Nanobody edits against an alphaproteobacterial STAS domain-containing protein

The target was a STAS domain-containing protein from Alphaproteobacteria.

Target sequence: MRKERHMNRLVALPERLDHDAARDLHAELAIHRGFNLVIDGSSVRVVGALAAQVLVAAARDWGVQNTTLSVATSIAMKSDLERLGVLDELSIQEAI

Starting nanobody, numbered sequentially along the chain: QVQLVESGGGVVQPGRSLRLSCAASGSISSIYEVGWYRQAPGKQRELVASILLLFGEINYADSVKGRFTISRDNSKNTMYLQMNSLKPEDTAVYYCYAQVVARGSSGFPRDKPYWGQGTQVTVSS

All structures and effects on binding were computed, not measured.

The first mutant combined p.Leu52Ile in CDR2 with p.Tyr97Arg and p.Pro109Ser in CDR3, and its predicted affinity fell sharply relative to the starting design, the initial parent. There, binder Leu52 had rested against target Asn8 and Val38, binder Tyr97 against target Met7, and binder Pro109 against target Ala12. The mutant could not be placed reliably on the target, so no single edit could be blamed.

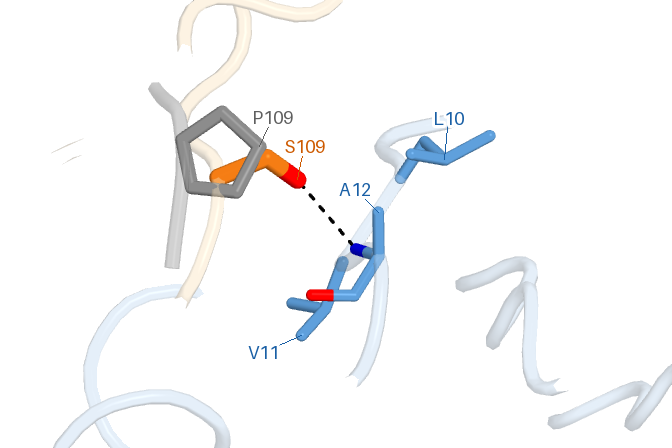
The p.Pro109Ser site near target Leu10, Val11 and Ala12, with the old side chain gray, the new one orange and target residues blue, as in all close-ups. Here and below, any dashes link polar atoms that lie close in one sampled model; the text goes by what most predictions agree on, which may be fewer bonds.

As a result of p.Leu54Phe, p.Phe55Val and p.Pro109Ser, predicted affinity dropped steeply. In the parent's CDR2, Leu54 had lain against target Asp40, Ala72 and Ala95 and made a backbone hydrogen bond with target Ile96, while binder Phe55 covered target Val38, Ser70, Ala72, Gln93 and Glu94. Shifting bulk between these neighbors may have spoiled their fit, but no dependable binding mode emerged to show it.

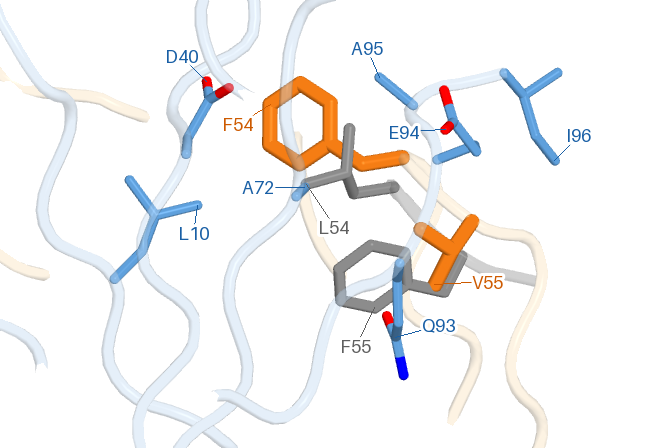
Edits p.Leu54Phe and p.Phe55Val beside target Asp40, Ala72 and Gln93 to Ile96.

Once p.Leu54Tyr, p.Gly56Met and p.Phe108Lys were made, the modelled interaction was severely undermined. Binder Gly56 had only grazed target Ile96, but Phe108 in CDR3 had nestled among target Val11, Pro14, Asp24, Leu25 and Glu28. A charged lysine would probably replace that ring poorly, and position 54 again received a bulky aromatic. The mutant's placement was too uncertain to separate these possibilities.

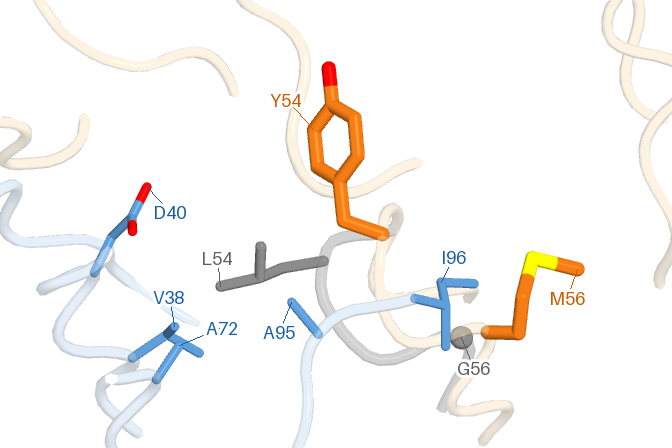
Edits p.Leu54Tyr and p.Gly56Met, laid onto the parent's pose, near target Asp40, Ala72, Ala95 and Ile96.

Predicted binding after p.Pro109Gly was far better than that of the parent. The binder's proline had simply leaned on target Ala12, whereas glycine formed a backbone-to-backbone hydrogen bond with it. Nearby, binder Asp111 paired with the backbone of target Leu10, binder Arg103 bonded to the backbone of target Leu13, and binder Phe108 reached target Leu17. Proline is rigid and lacks an amide hydrogen, so removing it probably let CDR3 settle along this target strand. This mutant became the parent.

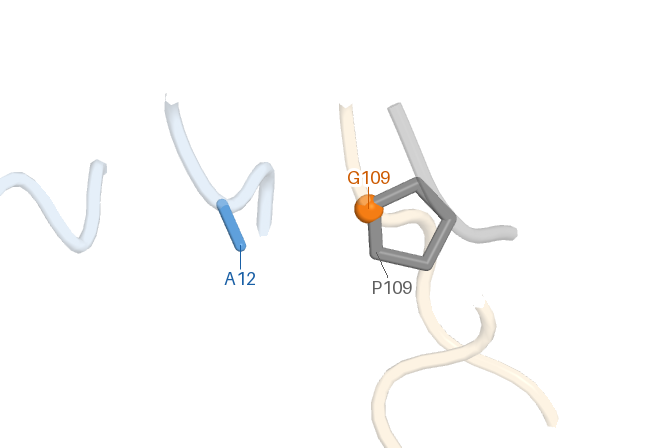
Edit p.Pro109Gly next to target Ala12.

With p.Tyr32Trp in CDR1, predicted affinity increased over the parent. The binder's tyrosine had touched target Leu10 and hydrogen-bonded to the backbone of target Asn8. Tryptophan gave up that bond but spread across target Asn8, Arg9 and Leu10, suggesting that broad coverage mattered more here than the hydroxyl. The edit was carried forward alongside Gly109.

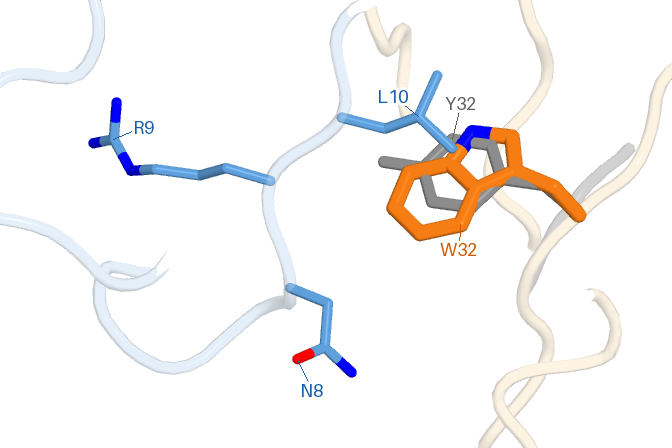
Edit p.Tyr32Trp with target Asn8, Arg9 and Leu10.

Following p.Gly107Pro in CDR3, predicted affinity held. Glycine had skimmed target Ala12 to Pro14, and the new proline sat against target Pro14. However, binder Arg103 lost its bond to the backbone of target Leu13, so gains and losses may have cancelled. The parent was retained.

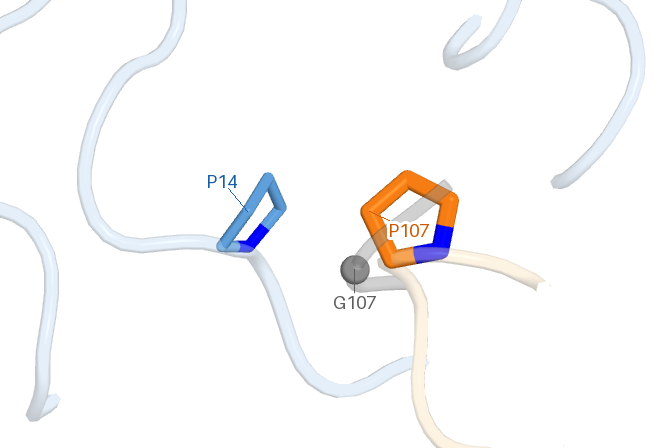
Edit p.Gly107Pro beside target Pro14.

Once p.Ser106His was made in CDR3, the modelled interaction was preserved at about the parent's level. Serine had hardly reached the target, while histidine lay against Asp24 and Glu28 of a target helix and hydrogen-bonded to Glu28. Binder Phe108 lost touch with target Ala21. The added contacts brought no evident benefit, and the edit was not kept.

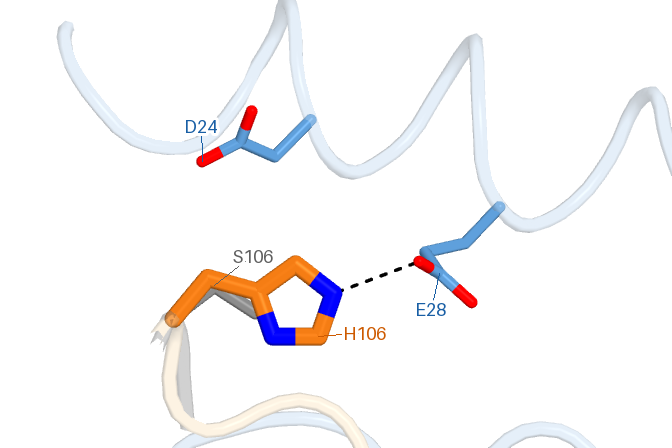
Edit p.Ser106His with target Asp24 and Glu28.

Predicted binding after p.Gln99Arg in CDR3 was much worse than that of the parent. The binder's glutamine had hydrogen-bonded to target Lys3 and the backbone of target Asn8 while resting on target Met7. Arginine kept only the Asn8 bond, and binder Glu33 lost contacts with that same asparagine. A longer, positive side chain probably suited this spot near target Lys3 poorly.

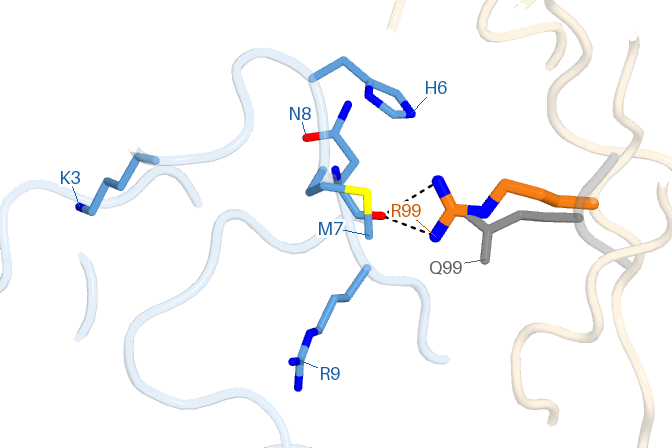
Edit p.Gln99Arg among target Lys3, Met7 and Asn8.

With p.Phe55Gln, p.Gly56Lys and p.Ser106Asp together, predicted affinity decreased greatly. Binder Gln55 traded the ring's broad coverage for hydrogen bonds to target Ser70 and Gln93. Binder Lys56 found no stable partner, binder Asp106 only brushed target Pro14, and binder Leu54 lost its backbone bond to target Ile96. A disturbed CDR2 was a plausible cause, though the edits were not tested separately.

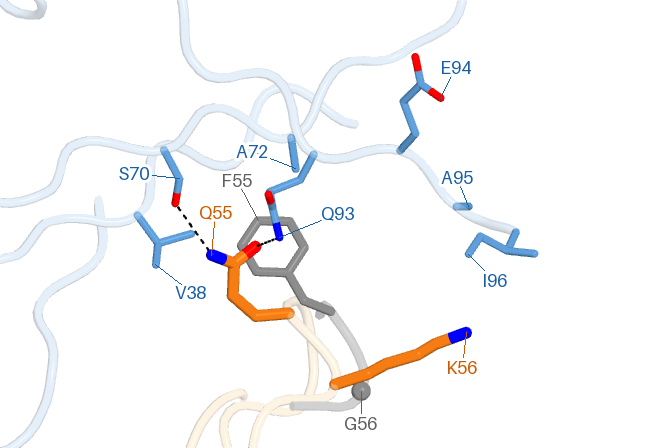
Edits p.Phe55Gln and p.Gly56Lys near target Ser70, Gln93 and Ile96.

As a result of p.Ser106Ile, predicted affinity decreased. Unlike the parent's serine, isoleucine pressed against target Asp24, and binder Phe108 slipped off target Ala21. Histidine had caused the same slip without a penalty, so the likelier problem was a branched, nonpolar group facing an acidic surface with no hydrogen bond to offer.

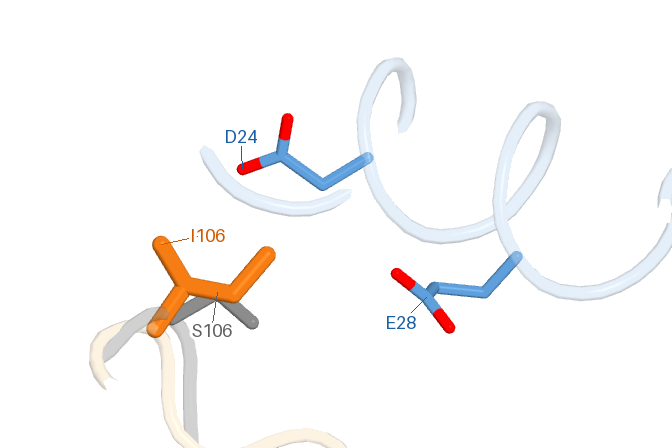
Edit p.Ser106Ile with target Asp24 and Glu28.

Once p.Pro113Trp was made in CDR3, the modelled interaction was badly weakened. The binder's proline had touched target Lys3 and Met7, and tryptophan kept only Met7. Tyr37 in the binder's framework also lost contact with target Glu4 and Met7. The large ring may have displaced the target's N-terminal segment from its seat.

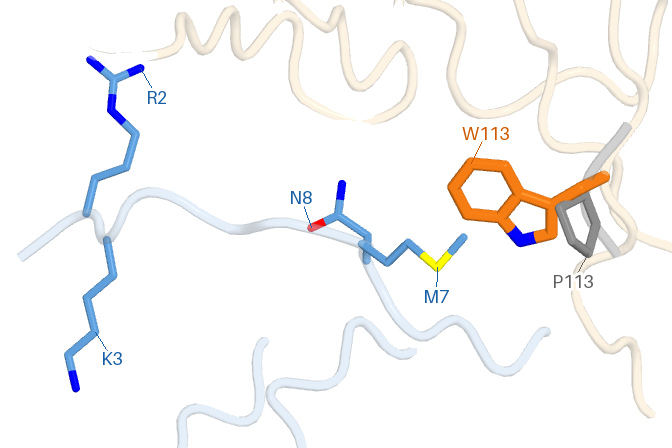
Edit p.Pro113Trp near target Arg2, Lys3, Met7 and Asn8.

Predicted binding after p.Trp32Ile, p.Glu33Tyr and p.Lys112Leu was far below that of the parent. Binder Ile32 reached target Leu10 but no longer Asn8 or Arg9, and binder Tyr33 lost the glutamate's hydrogen bond to target Asn8. Binder position 112 went from grazing target Met1 to having no lasting contact. Losing CDR1's hold on target Asn8 was the likeliest explanation, without singling out an edit.

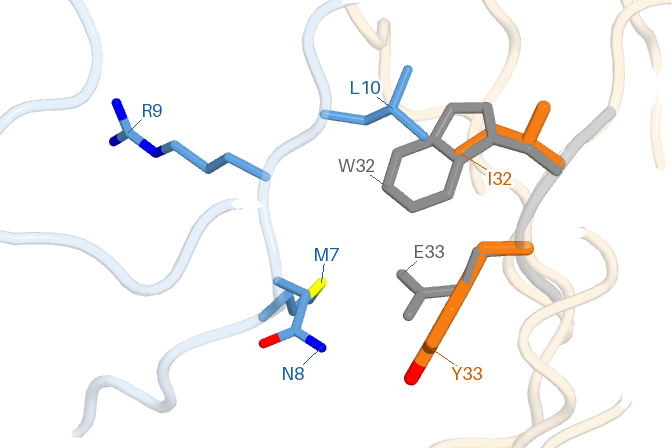
Edits p.Trp32Ile and p.Glu33Tyr along target Met7 to Leu10.

With p.Leu52Asn, p.Phe55Leu and p.Asp111Ala, predicted affinity was maintained. Binder position 52 was marginal before and after, and binder Leu55 covered a smaller patch than the ring had, keeping target Ala72 and Gln93. Binder Ala111 gave up a salt bridge with target Lys3 and hydrogen bonds to the backbone of target Leu10. Those contacts appeared dispensable in this combination, but the parent stayed.

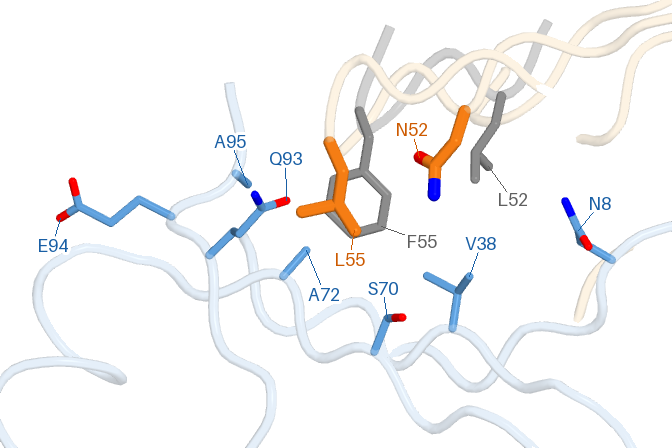
Edits p.Phe55Leu and p.Leu52Asn near target Asn8, Val38, Ala72 and Gln93.

Following p.Gln99Met, predicted affinity fell steeply. Methionine lay against target Lys3 and Met7 but lost the glutamine's hydrogen bonds to target Lys3 and Asn8, and binder Pro113 left target Met7. Together with the arginine result, this suggested that the position needed both glutamine's size and its neutral, hydrogen-bonding amide.

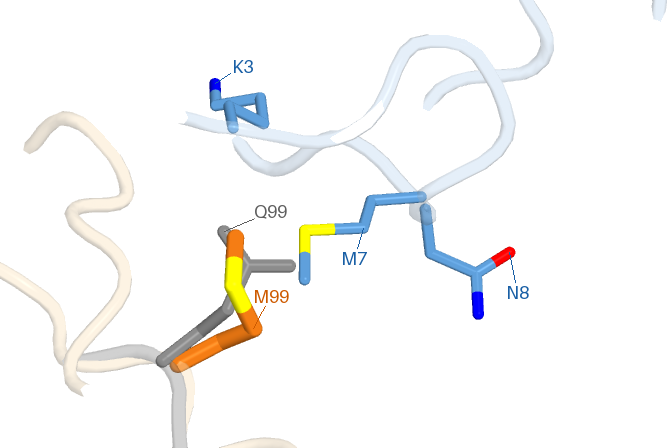
Edit p.Gln99Met with target Lys3, Met7 and Asn8.

Once p.Arg110Gln was made in CDR3, the modelled interaction remained much as in the parent. The binder arginine's salt bridge with target Glu28 gave way to hydrogen bonds with target Glu28 and His32. A neutral polar partner apparently served this helix about as well as a charged one, and arginine was retained.

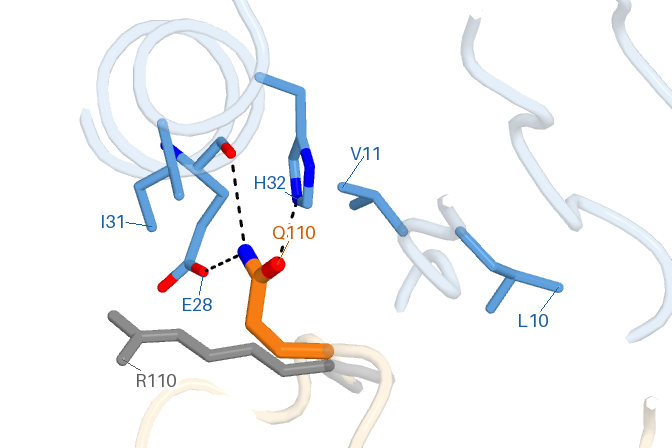
Edit p.Arg110Gln near target Glu28, Ile31 and His32.

Predicted binding after p.Gly109Ser was worse than that of the parent. Serine kept the backbone hydrogen bond with target Ala12, so that bond alone could not account for glycine's advantage. Farther away, binder Gln99 lost its bond to target Lys3 and binder Leu54 left target Asp40. The loop may have needed glycine's flexibility or small size, though the local contacts did not show this.

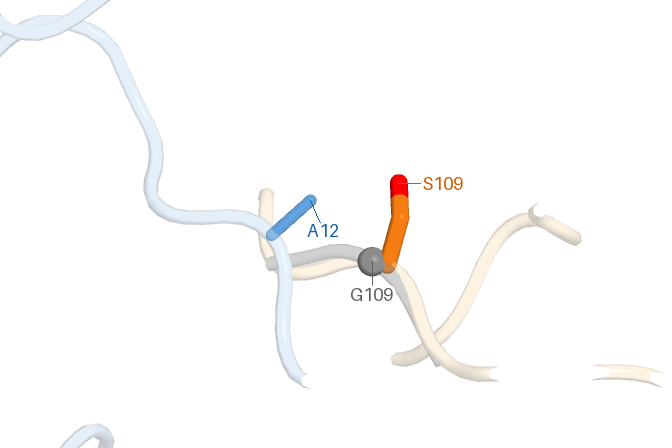
Edit p.Gly109Ser next to target Ala12.

With p.Pro113Gly, predicted affinity decreased relative to the parent. Glycine surrendered the proline's contacts with target Lys3 and Met7 and merely brushed target Met1. Since tryptophan had also scored a loss here, the site seemed to favor a compact, rigid residue that could support the target's N-terminal segment without crowding it.

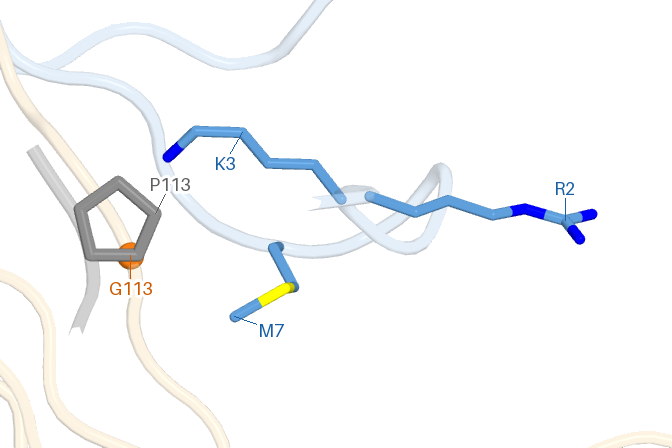
Edit p.Pro113Gly near target Arg2, Lys3 and Met7.

As a result of p.Phe55Leu, p.Val100Ala and p.Asp111Ala, predicted affinity increased. Binder Leu55 again kept target Ala72 and Gln93, binder Ala111 again shed the aspartate's polar bonds, and binder position 100 in CDR3 had no persistent target contact with either residue. The binder's framework newly engaged target Arg5, through packing by Leu47, a backbone hydrogen bond from Tyr60 and a salt bridge from Asp62. The similar earlier mutant, with p.Leu52Asn in place of p.Val100Ala, had only matched the parent. Ala100 may therefore have helped indirectly, or Asn52 may have masked a gain. All three edits were carried forward.

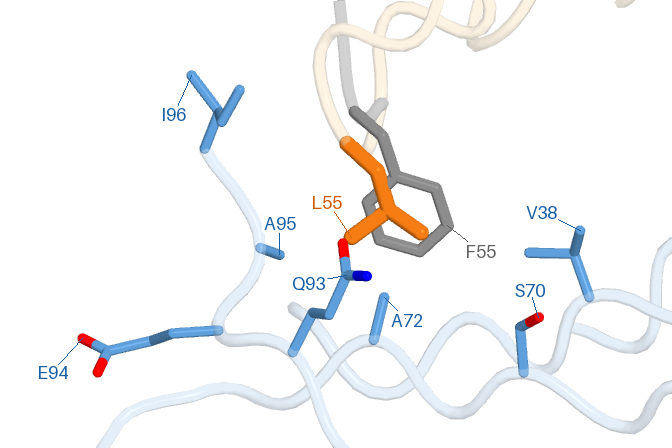
Edit p.Phe55Leu among target Val38, Ser70, Ala72 and Gln93 to Ile96.

This mutant was the best design overall, carrying p.Tyr32Trp, p.Phe55Leu, p.Val100Ala, p.Pro109Gly and p.Asp111Ala. It had a confidently modelled interface and was predicted to bind far better than the starting nanobody.

Final sequence: QVQLVESGGGVVQPGRSLRLSCAASGSISSIWEVGWYRQAPGKQRELVASILLLLGEINYADSVKGRFTISRDNSKNTMYLQMNSLKPEDTAVYYCYAQAVARGSSGFGRAKPYWGQGTQVTVSS

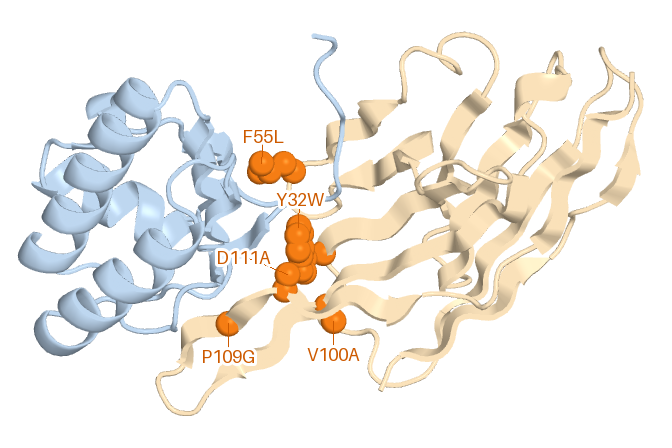
The whole final complex, with the target pale blue, the binder pale orange and side chains that differ from the start as orange spheres.

The predictions favored a binder that followed the target from Arg5 to Pro14. That meant glycine at binder position 109 for backbone pairing with target Ala12, a broad aromatic at 32 over target Asn8 and Leu10, a neutral amide at 99 between target Met7 and Asn8, and a compact proline at 113. Binder Glu33 bonded to target Asn8, and binder Tyr37, Tyr97 and Trp115 gathered around target Met7. Binder Phe108 lay between target Pro14 and the helix bearing Leu25, while binder Leu54 and Leu55 covered the area around target Ala72. These residues were never changed singly, so their importance was less certain. Binder position 110 accepted a charged or neutral polar partner for target Glu28.

The predictions argued against proline or serine at binder position 109, arginine or methionine at 99, tryptophan or glycine at 113, and isoleucine at 106. Aromatics at 54, larger residues at 56, tyrosine at 33 and lysine at 108 were suspect, but appeared only in combinations. Extra contacts from positions 106 and 107 brought no predicted gain.